Engineer: The target is the chemotaxis protein methyltransferase CheR.

Target sequence: MKTLPEAREARQAPEPQPASAASGVDIELRLLIDAIYLKYHYDFRGYAGASLKRRLGSAMTRFGCRTLSQLQDKVLHEPSTFPALLDYLTVQVSEMFRDPAYFKSLRDQVVPLLRTWPSLKVWVAGCSAGEEVYSLAILLREEGLLERTLIYATDINAHALQRAEAGVYELDRIAGFSDNHRRSGGHGSLSDFYTAAYGRAVFDKSLKKHIVFSDHSLATDSVFAEVQLVSCRNVLIYFNRELQDRALGLFREALCSQGFLGLGSKESLRFSSHADAFGELVRDDRIFQKRGEA

Starting binder sequence: SRAEEVRELVRRLSISRNLLKLFVREFLRRSGYHLSDEMFRLLAADEEVFSEIALSPRFRRFLRREHERIQEILNQ

The two are predicted to dock like this:
Amino acid sequence: MKTLPEAREARQAPEPQPASAASGVDIELRLLIDAIYLKYHYDFRGYAGASLKRRLGSAMTRFGCRTLSQLQDKVLHEPSTFPALLDYLTVQVSEMFRDPAYFKSLRDQVVPLLRTWPSLKVWVAGCSAGEEVYSLAILLREEGLLERTLIYATDINAHALQRAEAGVYELDRIAGFSDNHRRSGGHGSLSDFYTAAYGRAVFDKSLKKHIVFSDHSLATDSVFAEVQLVSCRNVLIYFNRELQDRALGLFREALCSQGFLGLGSKESLRFSSHADAFGELVRDDRIFQKRGEA
Amino acid sequence: SRAEEVRELVRRLSISRNLLKLFVREFLRRSGYHLSDEMFRLLAADEEVFSEIALSPRFRRFLRREHERIQEILNQ
Repeated sequence: MKTLPEAREARQAPEPQPASAASGVDIELRLLIDAIYLKYHYDFRGYAGASLKRRLGSAMTRFGCRTLSQLQDKVLHEPSTFPALLDYLTVQVSEMFRDPAYFKSLRDQVVPLLRTWPSLKVWVAGCSAGEEVYSLAILLREEGLLERTLIYATDINAHALQRAEAGVYELDRIAGFSDNHRRSGGHGSLSDFYTAAYGRAVFDKSLKKHIVFSDHSLATDSVFAEVQLVSCRNVLIYFNRELQDRALGLFREALCSQGFLGLGSKESLRFSSHADAFGELVRDDRIFQKRGEA
Repeated sequence: SRAEEVRELVRRLSISRNLLKLFVREFLRRSGYHLSDEMFRLLAADEEVFSEIALSPRFRRFLRREHERIQEILNQ
């Protein structure tokens, strides 16, 4: 179920909502998330319920469970279950140059402004298996900026980070990535940046040289660097409003004055307490610029 | 003291403590330690444990490699 963001008055007092037919599934979901927090100390209570239900539905099939209570039993008693479940809760299938207009807008509207800094730091928050990270690295290489750019690529999923660091993708995905790269305004061919071997595309080590991969939680961790660009795309849609606002607060804090924030096409600052800190640079492609102090 | 040595390390490399924590967390992940967010927070708050990890020879080799790579990029 998709839940529209609501006004913040629902958070003014810690009061349980009237139980007007909380489904067994809704109760089980709440109990499972609490059990995960109590036993494993991962906090999914800020994730959107509809998103969690979809992901856990897939997980139930994988683990042979008919109910979330059966899944909870496995989570609490089988040590291998939670690490595998974490993949279902956090891994997102993506593509390189996802929403190519966004990357074209980065080239056209953001890169000219980025050239004014002598060196660059970029934060890709929620990098998953690295498709977005390599897209940005390739874009920056093509624009002559990568040589003086450091990219922090962060996620809470250790398996995703391992795949992102490897930079290896199935070759049958590459045609789609190449089409997106062309539509993003890419120079030449995507094949300039990878080597094909054994049915896979291995992206160049020279790109990875500029990337620092790390475990980092938008729910619990702090800002760790000042950056000129934060890109956090197709991540906030999985958070409730409070966690979205926390994440946007981290991005606001990390960004230097006049720095840039890129969000996914279904994401916005509309209900955030941090909205005032940003102006719209490219409205249709969700690119914002942090206002200068003063 | 070990805490003073960590403060000197941070100062010498011109990094923040939060960036050092990020590197410690990544080092532990690469070493096979799958710490939850809360467990890492507790580890990082324990000054003795954090300092022992941050001053360990294996971590210092990792940090030196990362620092050199980063400086090559940012100080051109």

Analyst: All structures and binding effects discussed here are computed predictions, not laboratory measurements.

Engineer: Does changing the binder's Leu74 to Ile make it bind CheR more tightly?

Analyst: No, predicted binding is weaker. Leu74, in the binder's fifth helix, rests against the target's Lys121 and Leu150. The mutant has no reliable pose, so its contacts are unknown. Ile is just as hydrophobic but branches nearer the backbone, which may fit less well here.

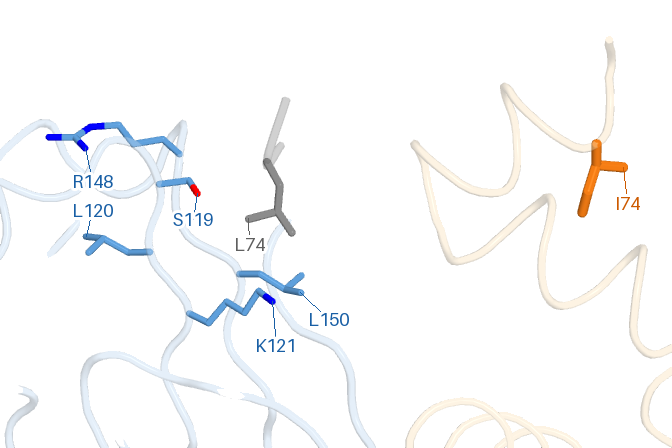
Leu74 to Ile, overlaid on the earlier pose near target Lys121 and Leu150, with the old side chain gray, the new one orange and target residues blue. Here and below, any dashes link polar atoms that lie close in one sampled model; the text follows the consensus of the predictions, so the two can differ.

Engineer: How does a mutant with both Glu26 to Ala and Gln71 to Arg compare with the starting design?

Analyst: It is predicted to bind far more tightly, and becomes the incumbent. Glu26, in the second helix, lies against the target's Phe213 and Ser214, with its negative charge close to target Glu165. Ala keeps the Ser214 contact and removes that repulsion. Binder Arg29 gains a salt bridge to target Asp215 and a hydrogen bond to the Phe213 backbone, while binder Ser16 bonds to the backbone of target Phe224. Position 71 has no lasting contact either way. Charge relief is a plausible cause, but the two mutations cannot be credited separately.

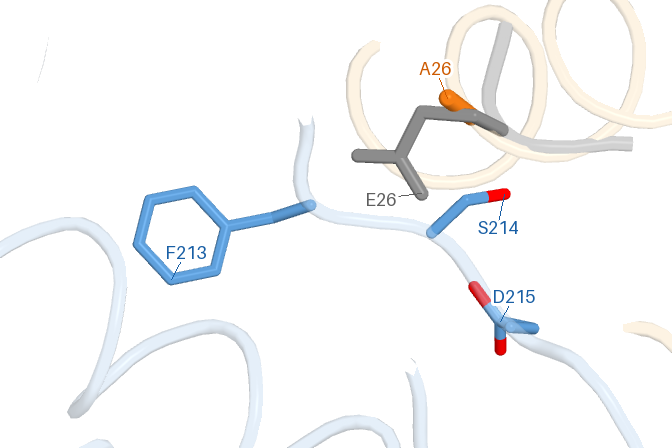
Glu26 to Ala beside target Phe213, Ser214 and Asp215.

Engineer: Would Asn18 to Gly make the binder better?

Analyst: Probably not; it looks far worse in the prediction. Asn18, in the second helix, hydrogen-bonds to the backbone of target Val223 and lies against Phe224. The mutant cannot be placed with confidence. Gly has no side chain for either job, and may also loosen the helix.

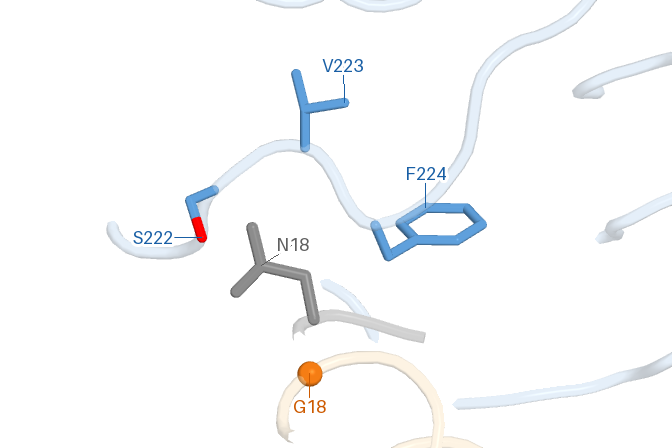
Asn18 to Gly near target Ser222, Val223 and Phe224.

Engineer: Is binding worse or better with Leu19 to His?

Analyst: Worse, as modelled. Leu19, also in the second helix, packs against target Tyr152. His keeps that contact and adds a hydrogen bond to it, but binder Leu22 loses touch with target His216. The new bond may not repay the cost of partly burying a polar ring.

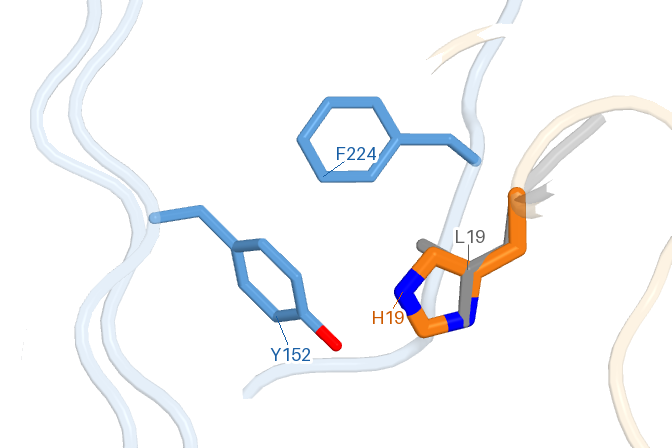
Leu19 to His near target Tyr152 and Phe224.

Engineer: Relative to the incumbent, is the Asn18 to Gln mutant a tighter or a looser binder?

Analyst: Looser, by prediction. Gln touches target Ser222 and Phe224 but misses the hydrogen bond to the Val223 backbone, and binder Leu22 again loses target His216. Together with the Gly result, this suggests the site needs an amide at just the reach Asn provides.

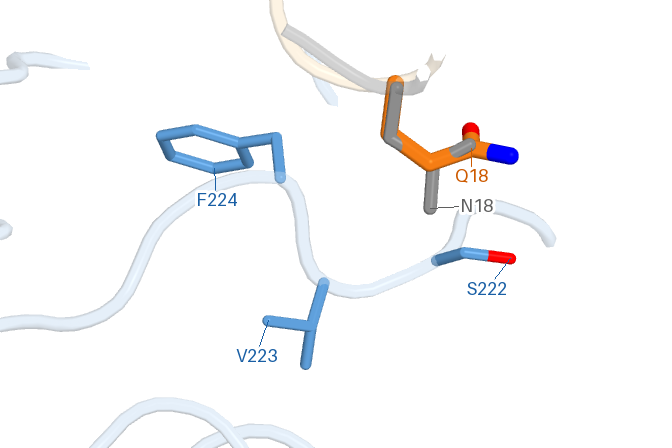
Asn18 to Gln near target Ser222, Val223 and Phe224.

Engineer: Does Leu35 to Met bind more tightly than the incumbent?

Analyst: No, computed binding is essentially unchanged. Both side chains only graze target Tyr42 from the loop after the second helix, so this hydrophobic swap probably has little to act on. Binder Arg69 loses its hydrogen bond to the backbone of target Ile211, at no evident cost.

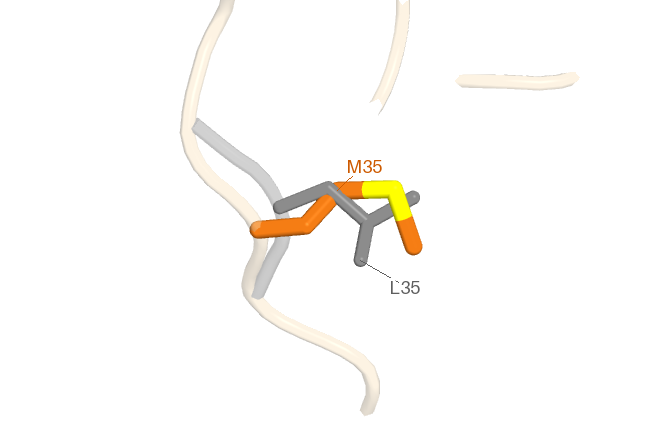
Leu35 to Met, with no target residue near enough to draw.

Engineer: Describe how the Ser36 to Gly mutant binds compared with the incumbent.

Analyst: It is expected to bind more tightly, and takes over as the incumbent. In the same binder loop, Ser36 hydrogen-bonds to the backbone of target Tyr40 and contacts His41 and Tyr42. Gly only brushes them. However, binder Asp37 gains a backbone-to-backbone hydrogen bond with target His41 and a contact with Thr220, and binder Arg29 settles against target Asp215. Gly's flexibility may let the loop find a better fit.

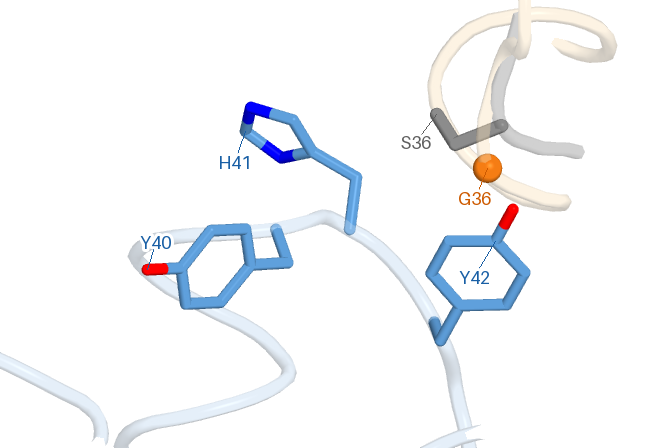
Ser36 to Gly beside target Tyr40, His41 and Tyr42.

Engineer: Would Arg30 to Lys improve the binder?

Analyst: Probably not; predicted binding looks unchanged. Either residue forms a salt bridge from the second helix to target Glu165, so the positive charge seems to matter more than the group carrying it.

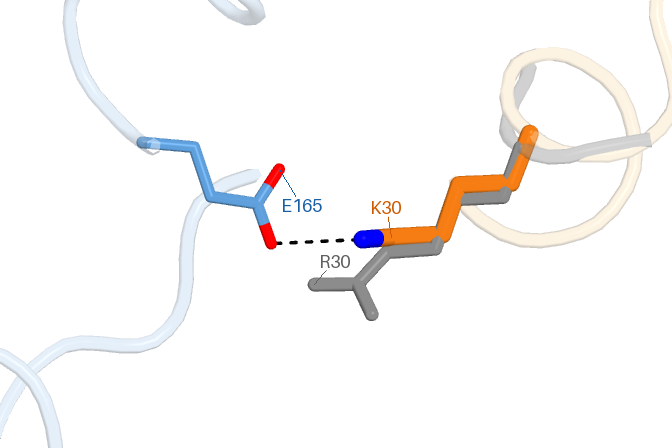
Arg30 to Lys with target Glu165.

Engineer: Is binding worse or better with Leu22 to Ala?

Analyst: Much worse, according to the prediction. Leu22, in the second helix, nestles among target Tyr152, Ser214, His216 and Phe224, and its backbone hydrogen-bonds to Ser214. No dependable pose emerges for the mutant. Ala is probably too small to fill this largely aromatic pocket, which points to Leu22 as an anchor.

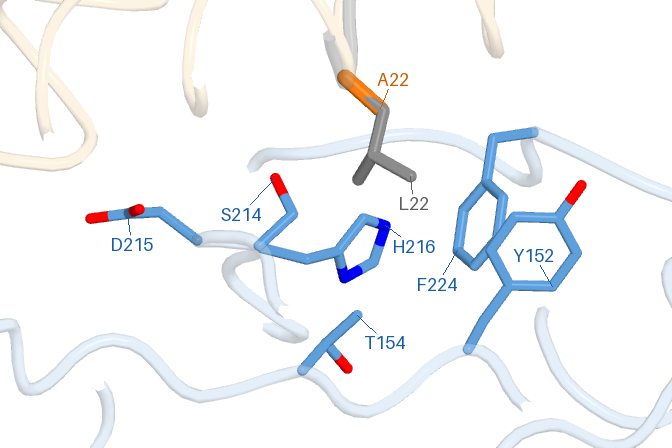
Leu22 to Ala, overlaid on the earlier pose among target Tyr152, Ser214, His216 and Phe224.

Engineer: Is the Gly36 to Asn mutant tighter or looser than the incumbent?

Analyst: It is modelled as looser. Asn fits against target Tyr40, His41 and Tyr42 and restores the hydrogen bond to the Tyr40 backbone. But the contacts that binder Asp37 and Arg29 gained with Gly disappear. Ser and Asn both make that bond and both trail Gly, suggesting that the loop's shape counts for more than this residue's own contacts.

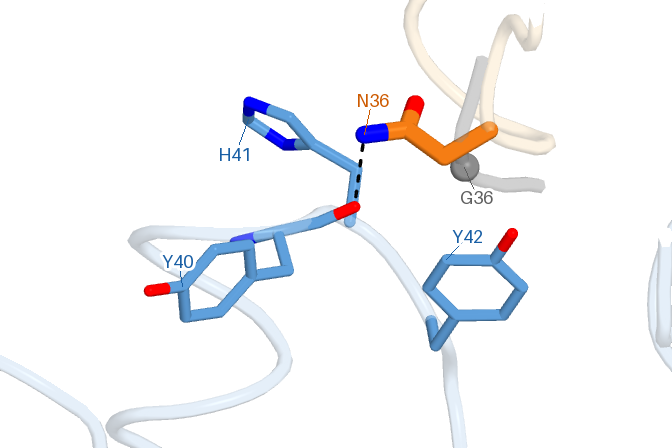
Gly36 to Asn beside target Tyr40, His41 and Tyr42.

Engineer: Does Glu38 to Asn tighten binding?

Analyst: No, it is predicted to stay about the same. Glu38, in that binder loop, touches target Tyr37 and forms a backbone hydrogen bond with His41. Asn lies against target Tyr40 and Phe82 instead. Binder Arg25 gains a salt bridge to target Asp215, while binder Arg29 loses packing there and at Ala158. The changes may simply cancel.

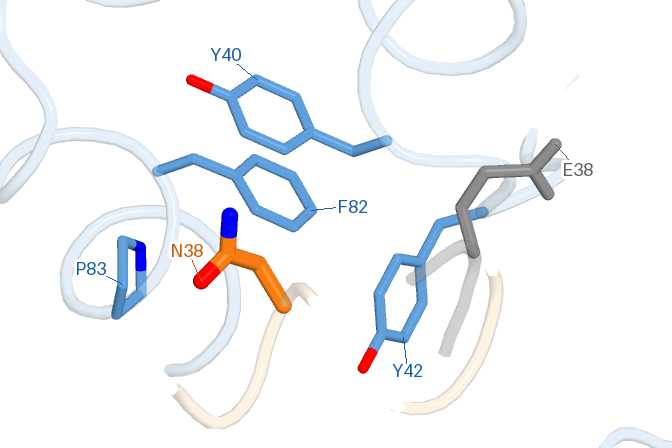
Glu38 to Asn near target Tyr40, Tyr42 and Phe82, with the old binder overlaid on the new pose.

Engineer: How does the binder's Phe40 to Arg mutant compare with the incumbent?

Analyst: It is predicted to bind more tightly, and is the new incumbent. Phe40, in the third helix, scarcely reaches target Asp221. Arg forms a salt bridge with target Asp215, hydrogen-bonds to the His41 backbone and lies along Tyr42. Binder Arg25 also pairs with Asp215, while Arg29 lets go of it. A long, positive side chain likely suits this acidic patch better than a nonpolar ring.

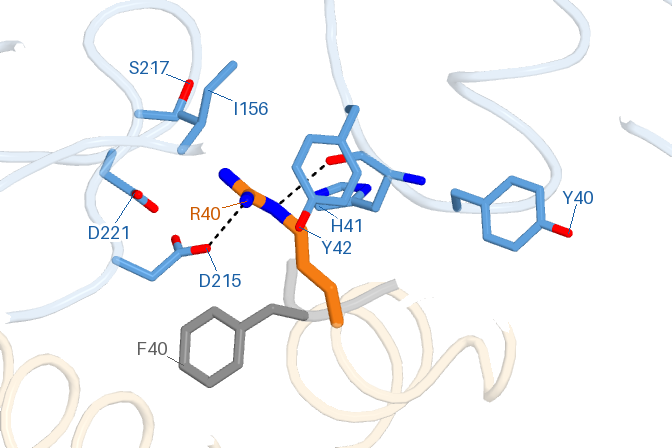
Phe40 to Arg near target His41, Tyr42, Asp215 and Asp221, with the old binder overlaid on the new pose.

Engineer: Would Leu19 to His make this incumbent better?

Analyst: Probably not; computed binding looks unchanged. His again hydrogen-bonds to target Tyr152, and now also touches Phe224. This time binder Leu22 keeps target His216, which may be why the earlier penalty is absent. The mutation's effect evidently depends on the surrounding design.

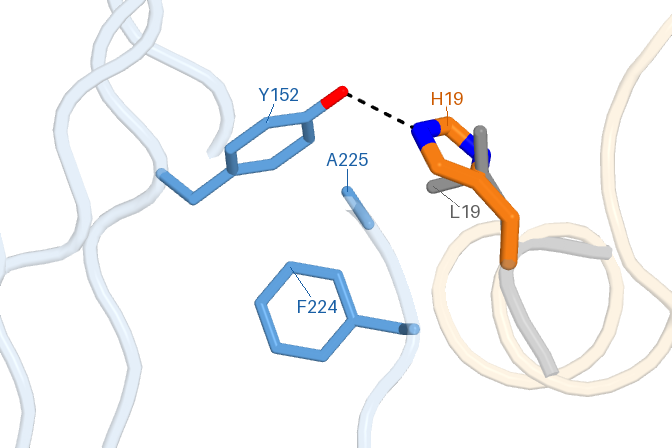
Leu19 to His near target Tyr152, Phe224 and Ala225.

Engineer: Is binding worse or better with His34 to Pro?

Analyst: Neither, as modelled. This binder loop position has no consistent contact with CheR before or after. Binder Leu35 loses target Tyr42, and binder Arg41 loses its bond to the backbone of target Lys39, yet the loop appears to tolerate the more rigid residue.

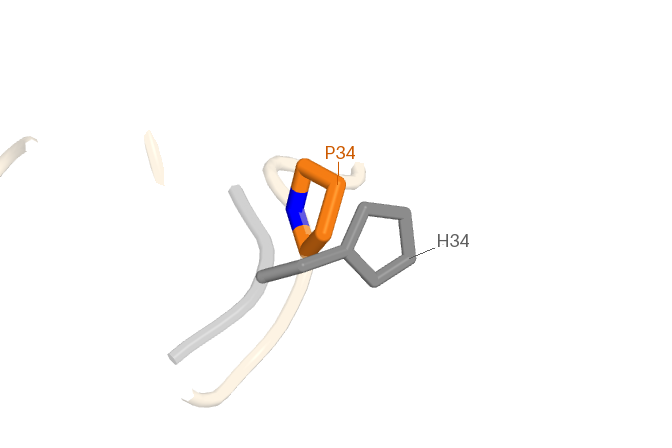
His34 to Pro, with no target residue close enough to show.

Engineer: With Leu19 to His and Leu42 to Arg together, is the binder tighter or looser?

Analyst: Neither; predicted affinity roughly matches the incumbent's. His19 meets target Tyr152 and Phe224 as it does alone. Position 42, in the binder's third helix, stays clear of the target as Leu or Arg. Since His19 alone is also neutral here, the extra charge seems to add nothing without a partner.

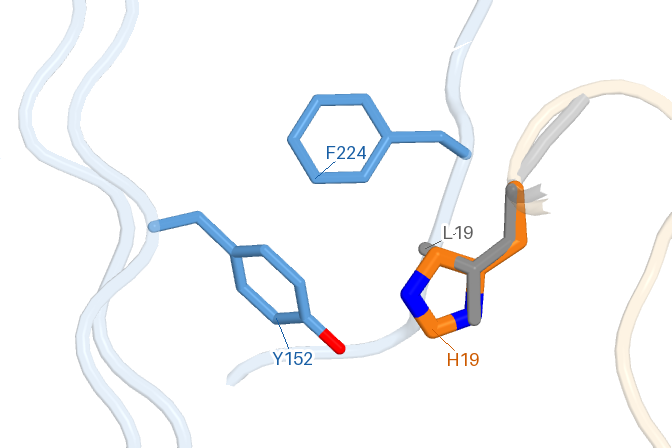
Leu19 to His, from the double mutant, near target Tyr152 and Phe224.

Engineer: Does Phe23 to Met bind more tightly than the incumbent?

Analyst: No, the prediction is essentially unchanged. Both residues reach from the second helix to target Val212, so this hydrophobic contact apparently needs no aromatic ring.

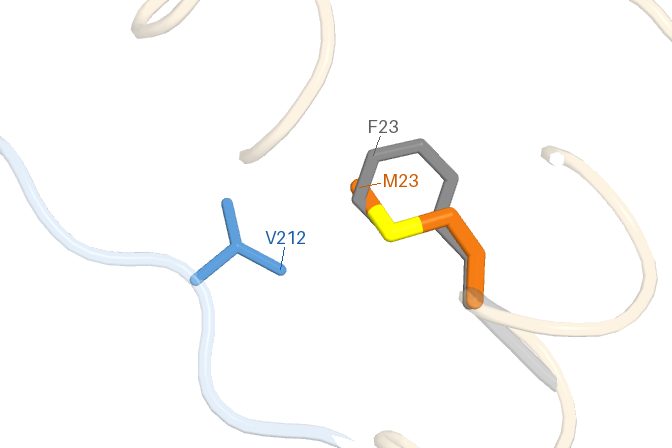
Phe23 to Met beside target Val212.

Engineer: Describe how the mutant with Ile73 to Phe and Leu74 to Thr binds.

Analyst: It is expected to bind more weakly than the incumbent. In the fifth helix, Ile73 contacts target Arg148, Thr149, Leu150 and His210. Phe keeps Leu150 and His210 but trades the others for Lys209. Leu74 touches target Ser119, Lys121 and Leu150, whereas Thr keeps only Lys121. Either mutation could be responsible, although Thr branches near the backbone like the Ile that also fares worse at position 74.

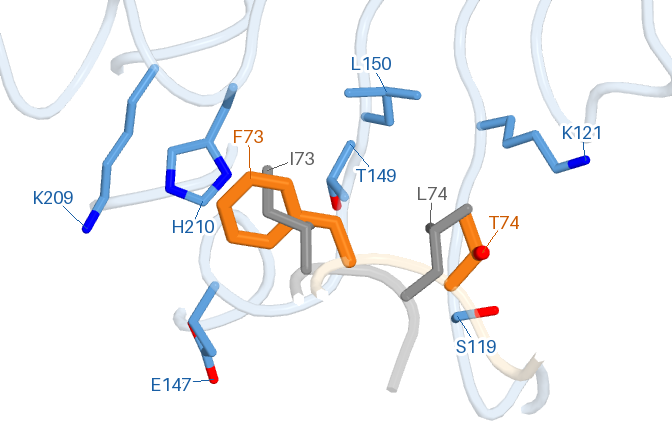
Ile73 to Phe and Leu74 to Thr near target Ser119, Lys121, Thr149, Leu150, Lys209 and His210.

Engineer: Which design is best overall?

Analyst: The one carrying Glu26 to Ala, Gln71 to Arg, Ser36 to Gly and Phe40 to Arg. It is predicted to bind far better than the starting design, with a confidently modelled interface.

Final binder sequence: SRAEEVRELVRRLSISRNLLKLFVRAFLRRSGYHLGDEMRRLLAADEEVFSEIALSPRFRRFLRREHERIREILNQ

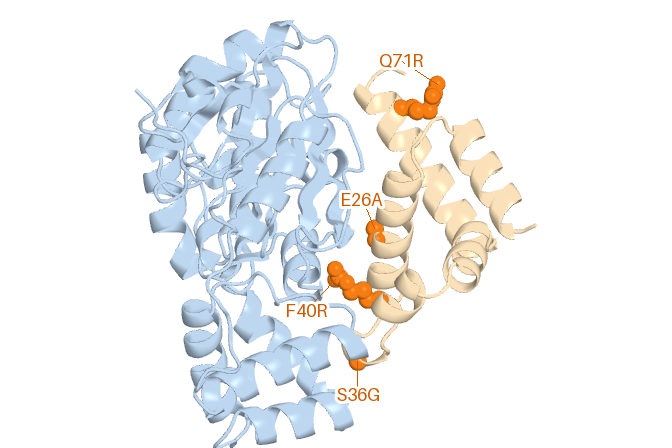
The final complex, with the target pale blue, the binder pale orange and side chains that differ from the start as orange spheres.

Engineer: What does this target want from a binder?

Analyst: The predictions favor a helix anchored by Leu22 among target Tyr152, His216 and Phe224, with Asn18 bonding to the backbone of target Val223. Shrinking either, or lengthening Asn18, is disfavored. Leu is the safer choice at binder position 19, and Phe or Met serves at 23.

They also favor positive side chains facing the target's acids: Arg25 and Arg40 at Asp215, and Arg or Lys at binder position 30 for Glu165. Position 26 is probably best small and uncharged, though that evidence comes from a double mutant. In the binder's loop, Gly36 is preferred to Ser or Asn. In the fifth helix, the predictions favor keeping Ile73 and Leu74 against target Leu150, and avoiding side chains that branch near the backbone at 74.